# Editing a nanobody against a putative amidohydrolase

The target is a putative amidohydrolase (omega amidase) from Bacillota.

Target sequence: MDKIKVAAVQMPTVADKMENVRAVKDYLDKLKDYKPDFVVLPEMFCCPYQTSNFPVYAEKDGGPVWTQLSEYARQYGIYLIGGSVPEKDDQGSVYNTSYIFDRQGKQTGKHRKVHLFDIDIIGGQNF

Starting nanobody, numbered sequentially along the chain: QVQLVETGGGLVQAGGSLRLSCAASGNDSIVLARGWYRQAPGKQRELVAAILLFDELKYADSVQGRFTISRDNAKNAVYLQMNSLTPEDTAVYFCNAFTLGRSGSFRAVQYWGQGTQVTVSS

Computed backbone of the complex, before any changes:
Amino acid sequence: MDKIKVAAVQMPTVADKMENVRAVKDYLDKLKDYKPDFVVLPEMFCCPYQTSNFPVYAEKDGGPVWTQLSEYARQYGIYLIGGSVPEKDDQGSVYNTSYIFDRQGKQTGKHRKVHLFDIDIIGGQNF
Amino acid sequence: QVQLVETGGGLVQAGGSLRLSCAASGNDSIVLARGWYRQAPGKQRELVAAILLFDELKYADSVQGRFTISRDNAKNAVYLQMNSLTPEDTAVYFCNAFTLGRSGSFRAVQYWGQGTQVTVSS
């Protein structure tokens, strides 16, 4: 193969986080004949893009969304750039985080946008 | 933004060797692949060699076994060792970085160097 093949996914986002994650499989199935090297998901693909949603949808590193993206990368033999997802740390800070997986489903990169805000999960946004 | 600078081109006799270098600078992008492309006059730019994540290598069939792509992470540089050159290798060689931008929508972007001329005489 004499090309590097990249597919950028555009998808609507619904309120159910895991329904958004399952929808990724349908796009990957449509791409199988193209045989991409890289698949790029949208920013905040699993979360309606409003700041009030980020703390609610946020997961720690290695959570359910991370796990399913890792498995998709392995199953389809692709480098998966997981767009971005809300991530939280042990102190309750929320990040806009992109995970990158190799063809074996191993995470090869993790990149955070600038901190959106520190939050108390019970008490709301702190800026 | 990524900036790429190629060096090492020139004139060489058939059967000779050249080593191209590509230095990268910039700090807003996630590098997914680094590569070399070439364009002969009147022809389309074509992939010569690339390093993808985890050092997965791709080579054009026409250069397989003669050219070697490598990298030096400390210098943020990528190299193309070109052996057993023939006149058909004459082209402008472009360094390429395929990246993912960190700001905005995490969009895939390609960056190109200005190119370096390689001329192989009979």

All structures and outcomes here are computed predictions, and none has been confirmed by experiment.

1. Is it true that F98L+A108T, in the binder's CDR3, would leave binding unaffected? Result: No, predicted binding rises, and both edits enter the working design. Leu98 keeps the contact Phe98 has with target Phe38 but gives up Val6. Thr108 grazes target Val40 as well as the Val6 that alanine reaches. Because the edits come together, neither can be given the credit.

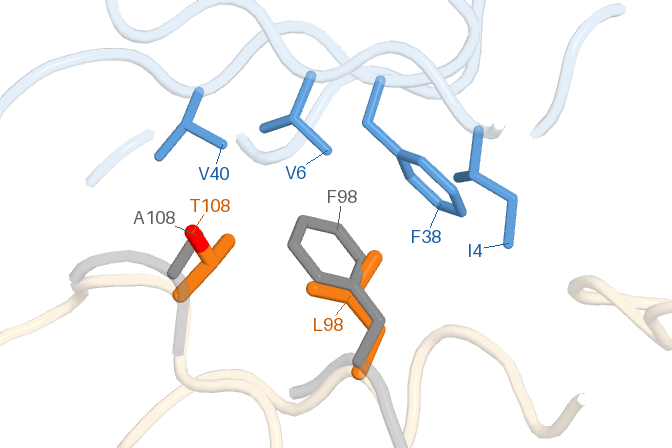
F98L+A108T beside target Val6, Phe38 and Val40, with old side chains gray, new ones orange and target residues blue. Only one of the repeated predictions is pictured each time, with dashes for its possible hydrogen bonds; the text goes by what most predictions agree on, which may be fewer bonds.

2. F106Y in CDR3: keep or toss? Result: Either, as predicted binding is about the same, and Phe106 stays. Both rings rest against target Glu43 and Ser98, while tyrosine trades Ser84 and Lys113 for Gly83. The site seems to accept the added hydroxyl without rewarding it.

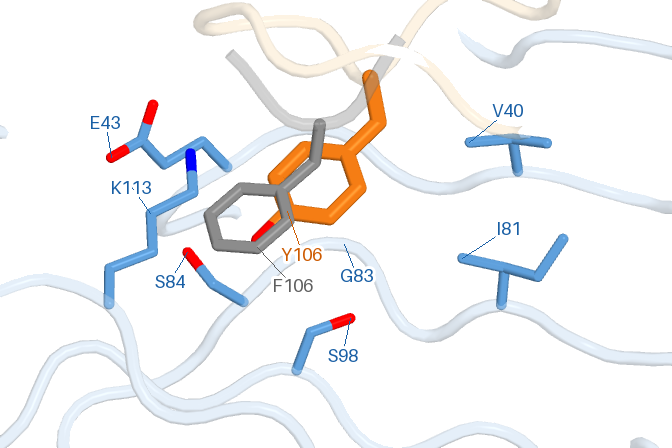
F106Y with target Glu43, Gly83, Ser84, Ser98 and Lys113.

3. Is it correct that K58R, in CDR2, outperforms the working design? Result: No, modelled binding is on par, and Lys58 stays. Either positive side chain forms a salt bridge with target Asp37 and a hydrogen bond to the Lys3 backbone. Arginine also nears the like charge of target Arg103, and binder Ala50 and Leu52 lose contact with target Ile4.

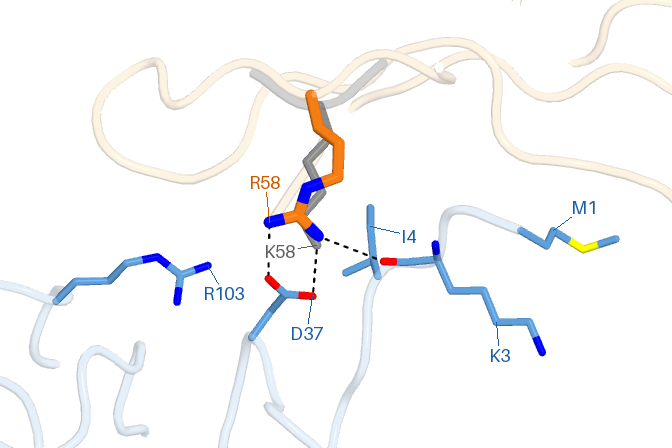
K58R with target Lys3, Ile4, Asp37 and Arg103.

4. Does A50W, in CDR2, reduce binding? Result: Yes, predicted binding falls, so Ala50 stays. Tryptophan meets target Ile4 as alanine does, but the nanobody shifts. Binder Leu98 gains Ile4, while binder Leu32, Leu47 and Leu52 lose target Ile81, Lys3 and Asp37, respectively. The large ring probably cannot fit without unseating its neighbours.

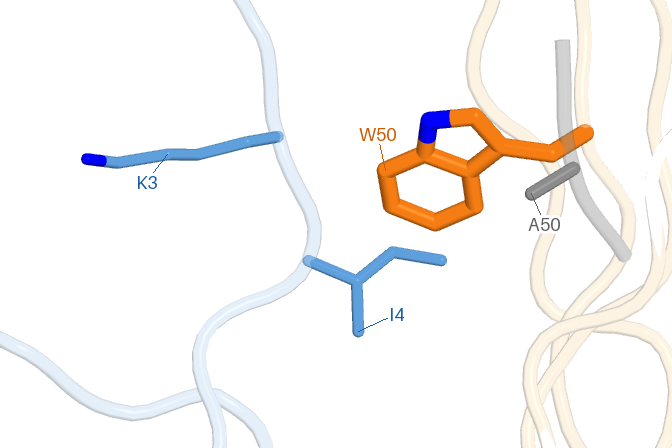
A50W with target Lys3 and Ile4.

5. Assume L52Q is introduced in CDR2. Is binding predicted to drop? Result: Yes, sharply, and the edit is discarded. Leu52 nestles among target Ile4, Asp37, Phe38 and Tyr79, whereas the glutamine variant cannot be placed reliably on the target. A polar amide is probably a poor substitute in this largely hydrophobic patch.

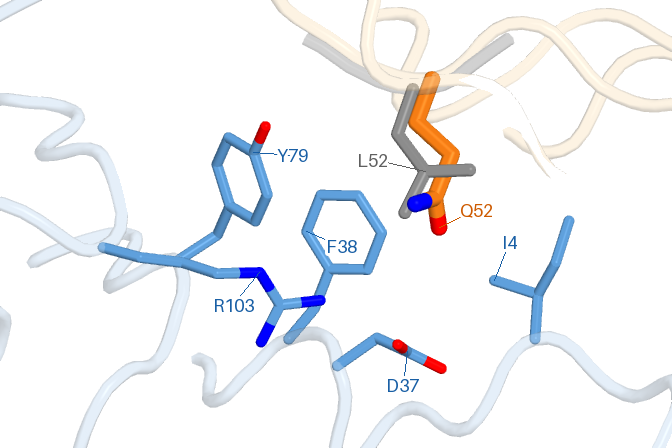
L52Q with target Ile4, Asp37, Phe38 and Tyr79.

6. Would T108I, in CDR3, leave binding unaffected? Result: Yes, predicted binding is essentially unchanged, and the binder keeps Thr108. Isoleucine settles against target Val6 and Val40, which threonine only brushes. The closer hydrophobic contact brings no clear gain, for reasons the contacts do not reveal.

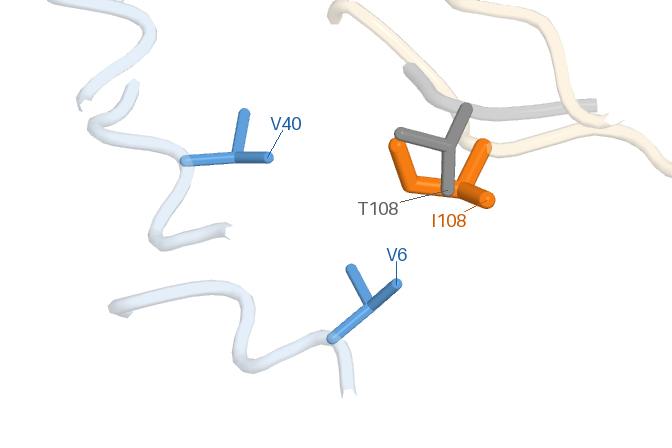
T108I with target Val6 and Val40.

7. I30T in CDR1: keep or toss, binding-wise? Result: Either, since computed binding holds, and Ile30 remains. Isoleucine lies against target Ile100 and His111, and the smaller, more polar threonine hardly reaches them. Binder Asp61 also no longer sits near the like charge of target Asp2, which might offset the looser packing.

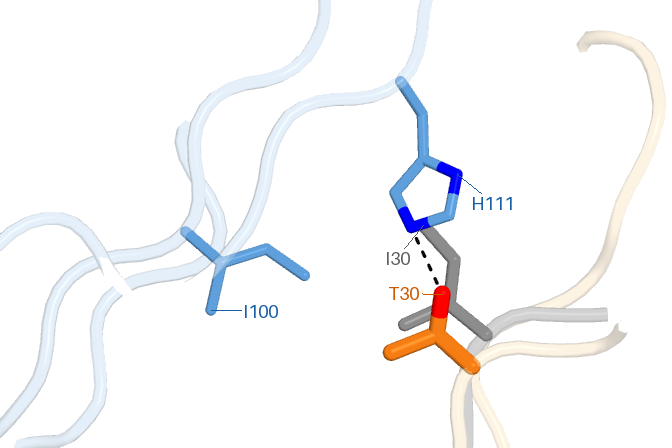
I30T with target Ile100 and His111.

8. Is it fair to say that S103D, in CDR3, beats the working design? Result: No, the two are predicted to bind comparably, so Ser103 stays. Serine has no consistent partner, and aspartate only skims target His111 and Lys113. Its negative charge forms no salt bridge with the lysine, which may be why little changes.

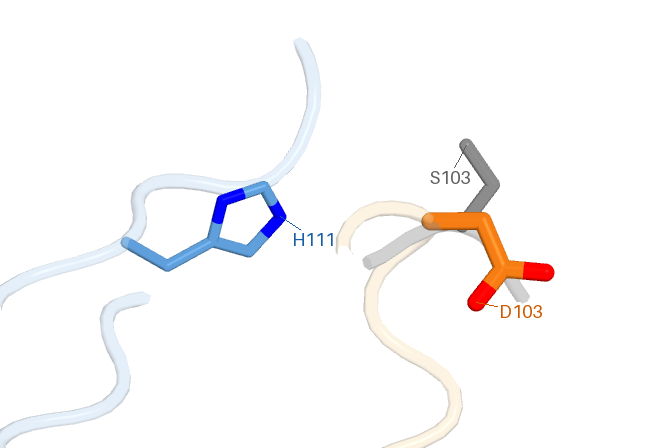
S103D with target His111.

9. Does L100M+R102Y, in CDR3, reduce binding? Result: No, predicted binding holds, and neither edit is adopted. Met100 keeps leucine's contact with target Ile81 and extends to Val40. Tyr102 leans on target His111 as arginine does, but without the hydrogen bond. The effects could cancel, or both could be small.

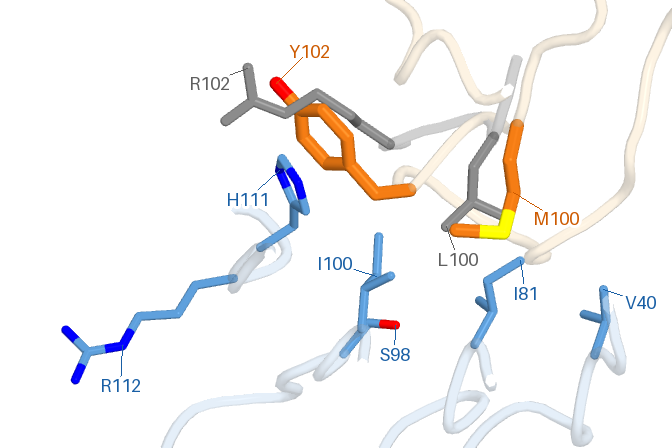
L100M+R102Y with target Val40, Ile81 and His111.

10. Suppose R102L is made on its own. Is binding predicted to drop? Result: No, it is predicted to rise, and Leu102 joins the working design. Leucine gives up arginine's hydrogen bond to target His111 but still lies against that residue, and its backbone now hydrogen-bonds to target Lys113. A compact hydrophobic side chain may let the loop settle into this bond, which the tyrosine variant lacks.

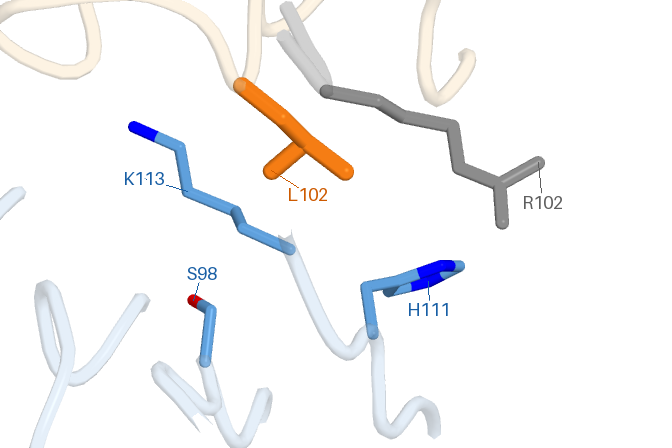
R102L with target Ser98, His111 and Lys113.

11. Is it true that L52W+F106H, spanning CDR2 and CDR3, would leave binding unaffected? Result: No, predicted binding drops steeply, and both edits are rejected. Beforehand, Leu52 fills the patch around target Phe38 and Tyr79, and Phe106 covers target Glu43, Gly83, Ser84, Ser98 and Lys113. Afterwards, no dependable arrangement of the complex emerges. Tryptophan may be too bulky or histidine too polar, but this step cannot separate the two.

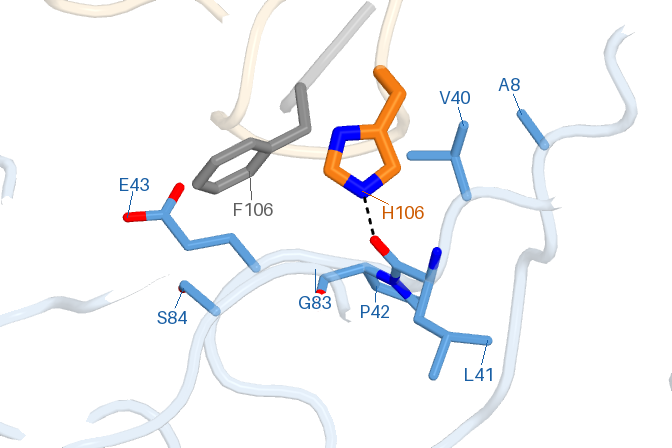
The F106H edit with target Glu43, Gly83 and Ser84.

12. L53V+F106K, in CDR2 and CDR3: keep or toss? Result: Toss, because modelled binding worsens. Val53 preserves leucine's contacts with target Phe38 and Tyr79, including the backbone hydrogen bond to Tyr79. Lys106 loses the ring's packing and puts a positive charge near target Lys113, while binder Lys58 picks up target Met1. The contacts point to F106K as the likelier cause, although it is not tested alone.

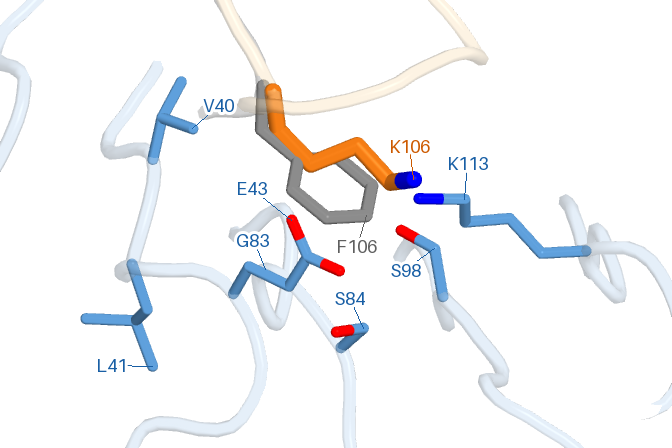
The F106K edit with target Glu43, Ser84, Ser98 and Lys113.

13. Is it correct that T108V, in CDR3, outperforms the working design? Result: No, predicted binding is on par, and the binder retains Thr108. Valine swaps the hydroxyl for a methyl, and light contact with target Val6 and Val40 becomes firmer contact with Val6 alone. As with isoleucine, extra hydrophobicity seems to matter little here.

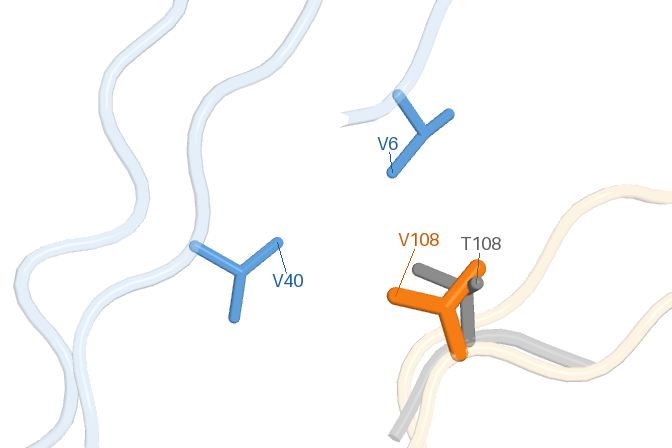
T108V with target Val6 and Val40.

14. Does K58R reduce binding now that Leu102 is in place? Result: No, computed binding holds, and Lys58 again stays. Arginine keeps the salt bridge to target Asp37 and the hydrogen bond to the Lys3 backbone. It adds contact with target Met1, perhaps balanced by repulsion from target Arg103.

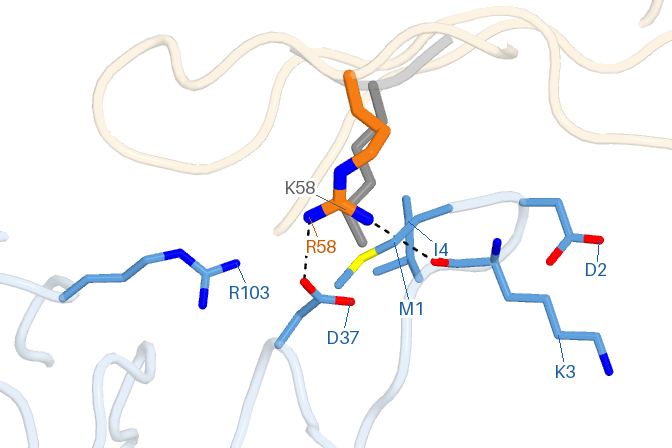
K58R with target Met1, Lys3, Asp37 and Arg103.

15. Assume F54A is introduced in CDR2. Is binding predicted to drop? Result: No, it is predicted to rise greatly, and Ala54 enters the working design. Phenylalanine presses against target Asp102 and Thr108, whereas alanine only grazes target Tyr79 and Asp102. The contacts alone do not explain so large a gain. Possibly the bulky ring sits awkwardly on those polar residues, and removing it eases the fit of the loop.

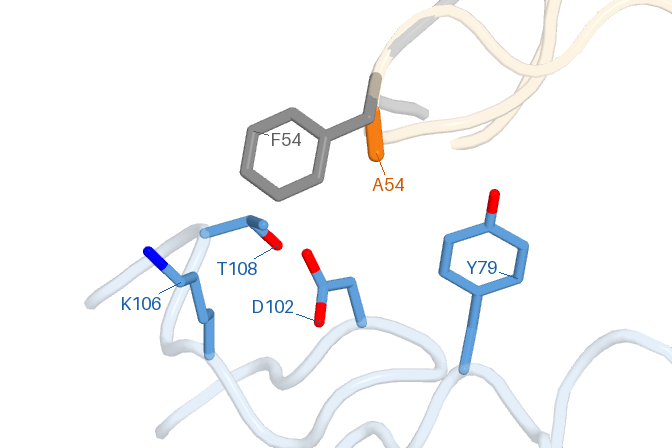
F54A with target Tyr79, Asp102 and Thr108.

16. Would K58R+F106Y leave binding unaffected? Result: Yes, predicted binding is essentially level, and the working design stands. Arginine adds a hydrogen bond to the target's Lys3 backbone, which Lys58 now lacks, and both side chains pair with target Asp37 near Arg103. Tyr106 keeps phenylalanine's contacts and adds target Lys113. These conservative edits appear as neutral together as they are separately.

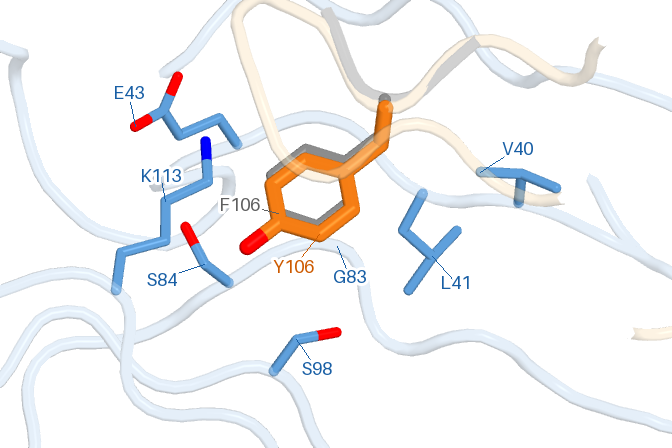
The F106Y edit with target Glu43, Gly83, Ser84, Ser98 and Lys113.

17. T99N+F106Y in CDR3: keep or toss? Result: Either, as expected binding is about the same, and neither edit is carried forward. Binder position 99 has no lasting target contact as threonine or asparagine. Tyr106 holds target Glu43, Ser84 and Ser98 but loses Gly83, and binder Ile30 slips off target His111, apparently at little cost.

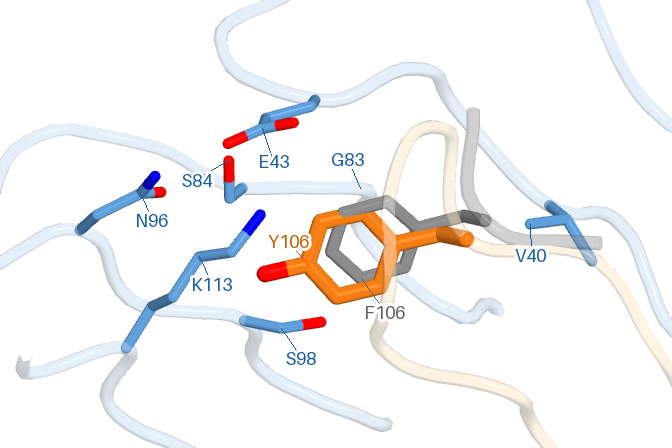
The F106Y edit with target Glu43, Gly83, Ser84 and Ser98.

The best design overall carries F54A+F98L+R102L+A108T. It is predicted to bind far better than the starting nanobody, and its interface is modelled with confidence.

Final sequence: QVQLVETGGGLVQAGGSLRLSCAASGNDSIVLARGWYRQAPGKQRELVAAILLADELKYADSVQGRFTISRDNAKNAVYLQMNSLTPEDTAVYFCNALTLGLSGSFRTVQYWGQGTQVTVSS

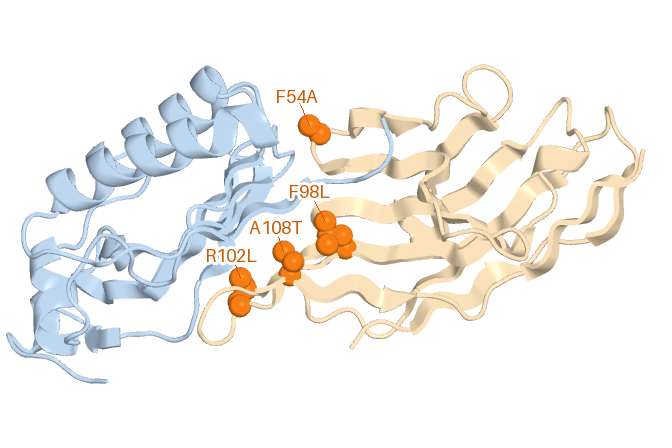
The whole final complex, with the target pale blue, the binder pale orange and side chains that differ from the start as orange spheres.

What does this target want from a binder? The predictions favor medium-sized hydrophobic side chains over target Ile4, Phe38, Tyr79 and Ile81, a surface covered by binder Leu32, Leu52, Leu53, Leu98 and Leu100. Beside it, binder Glu56 and Lys58 form salt bridges with target Arg103 and Asp37, respectively, and arginine serves about as well at 58. In CDR3, they favor leucine at 102, lying on target His111 with its backbone bonded to Lys113, and phenylalanine or tyrosine at 106, against target Glu43 and Ser98. Binder positions 50 and 54 fare better with alanine than with the large rings compared there, while 30, 103 and 108 tolerate the substitutions tried.

The predictions argue against polar glutamine at binder position 52, tryptophan at 50 and phenylalanine at 54. Tryptophan at 52 and histidine or lysine at 106 also look unfavorable, though that evidence comes only from paired edits.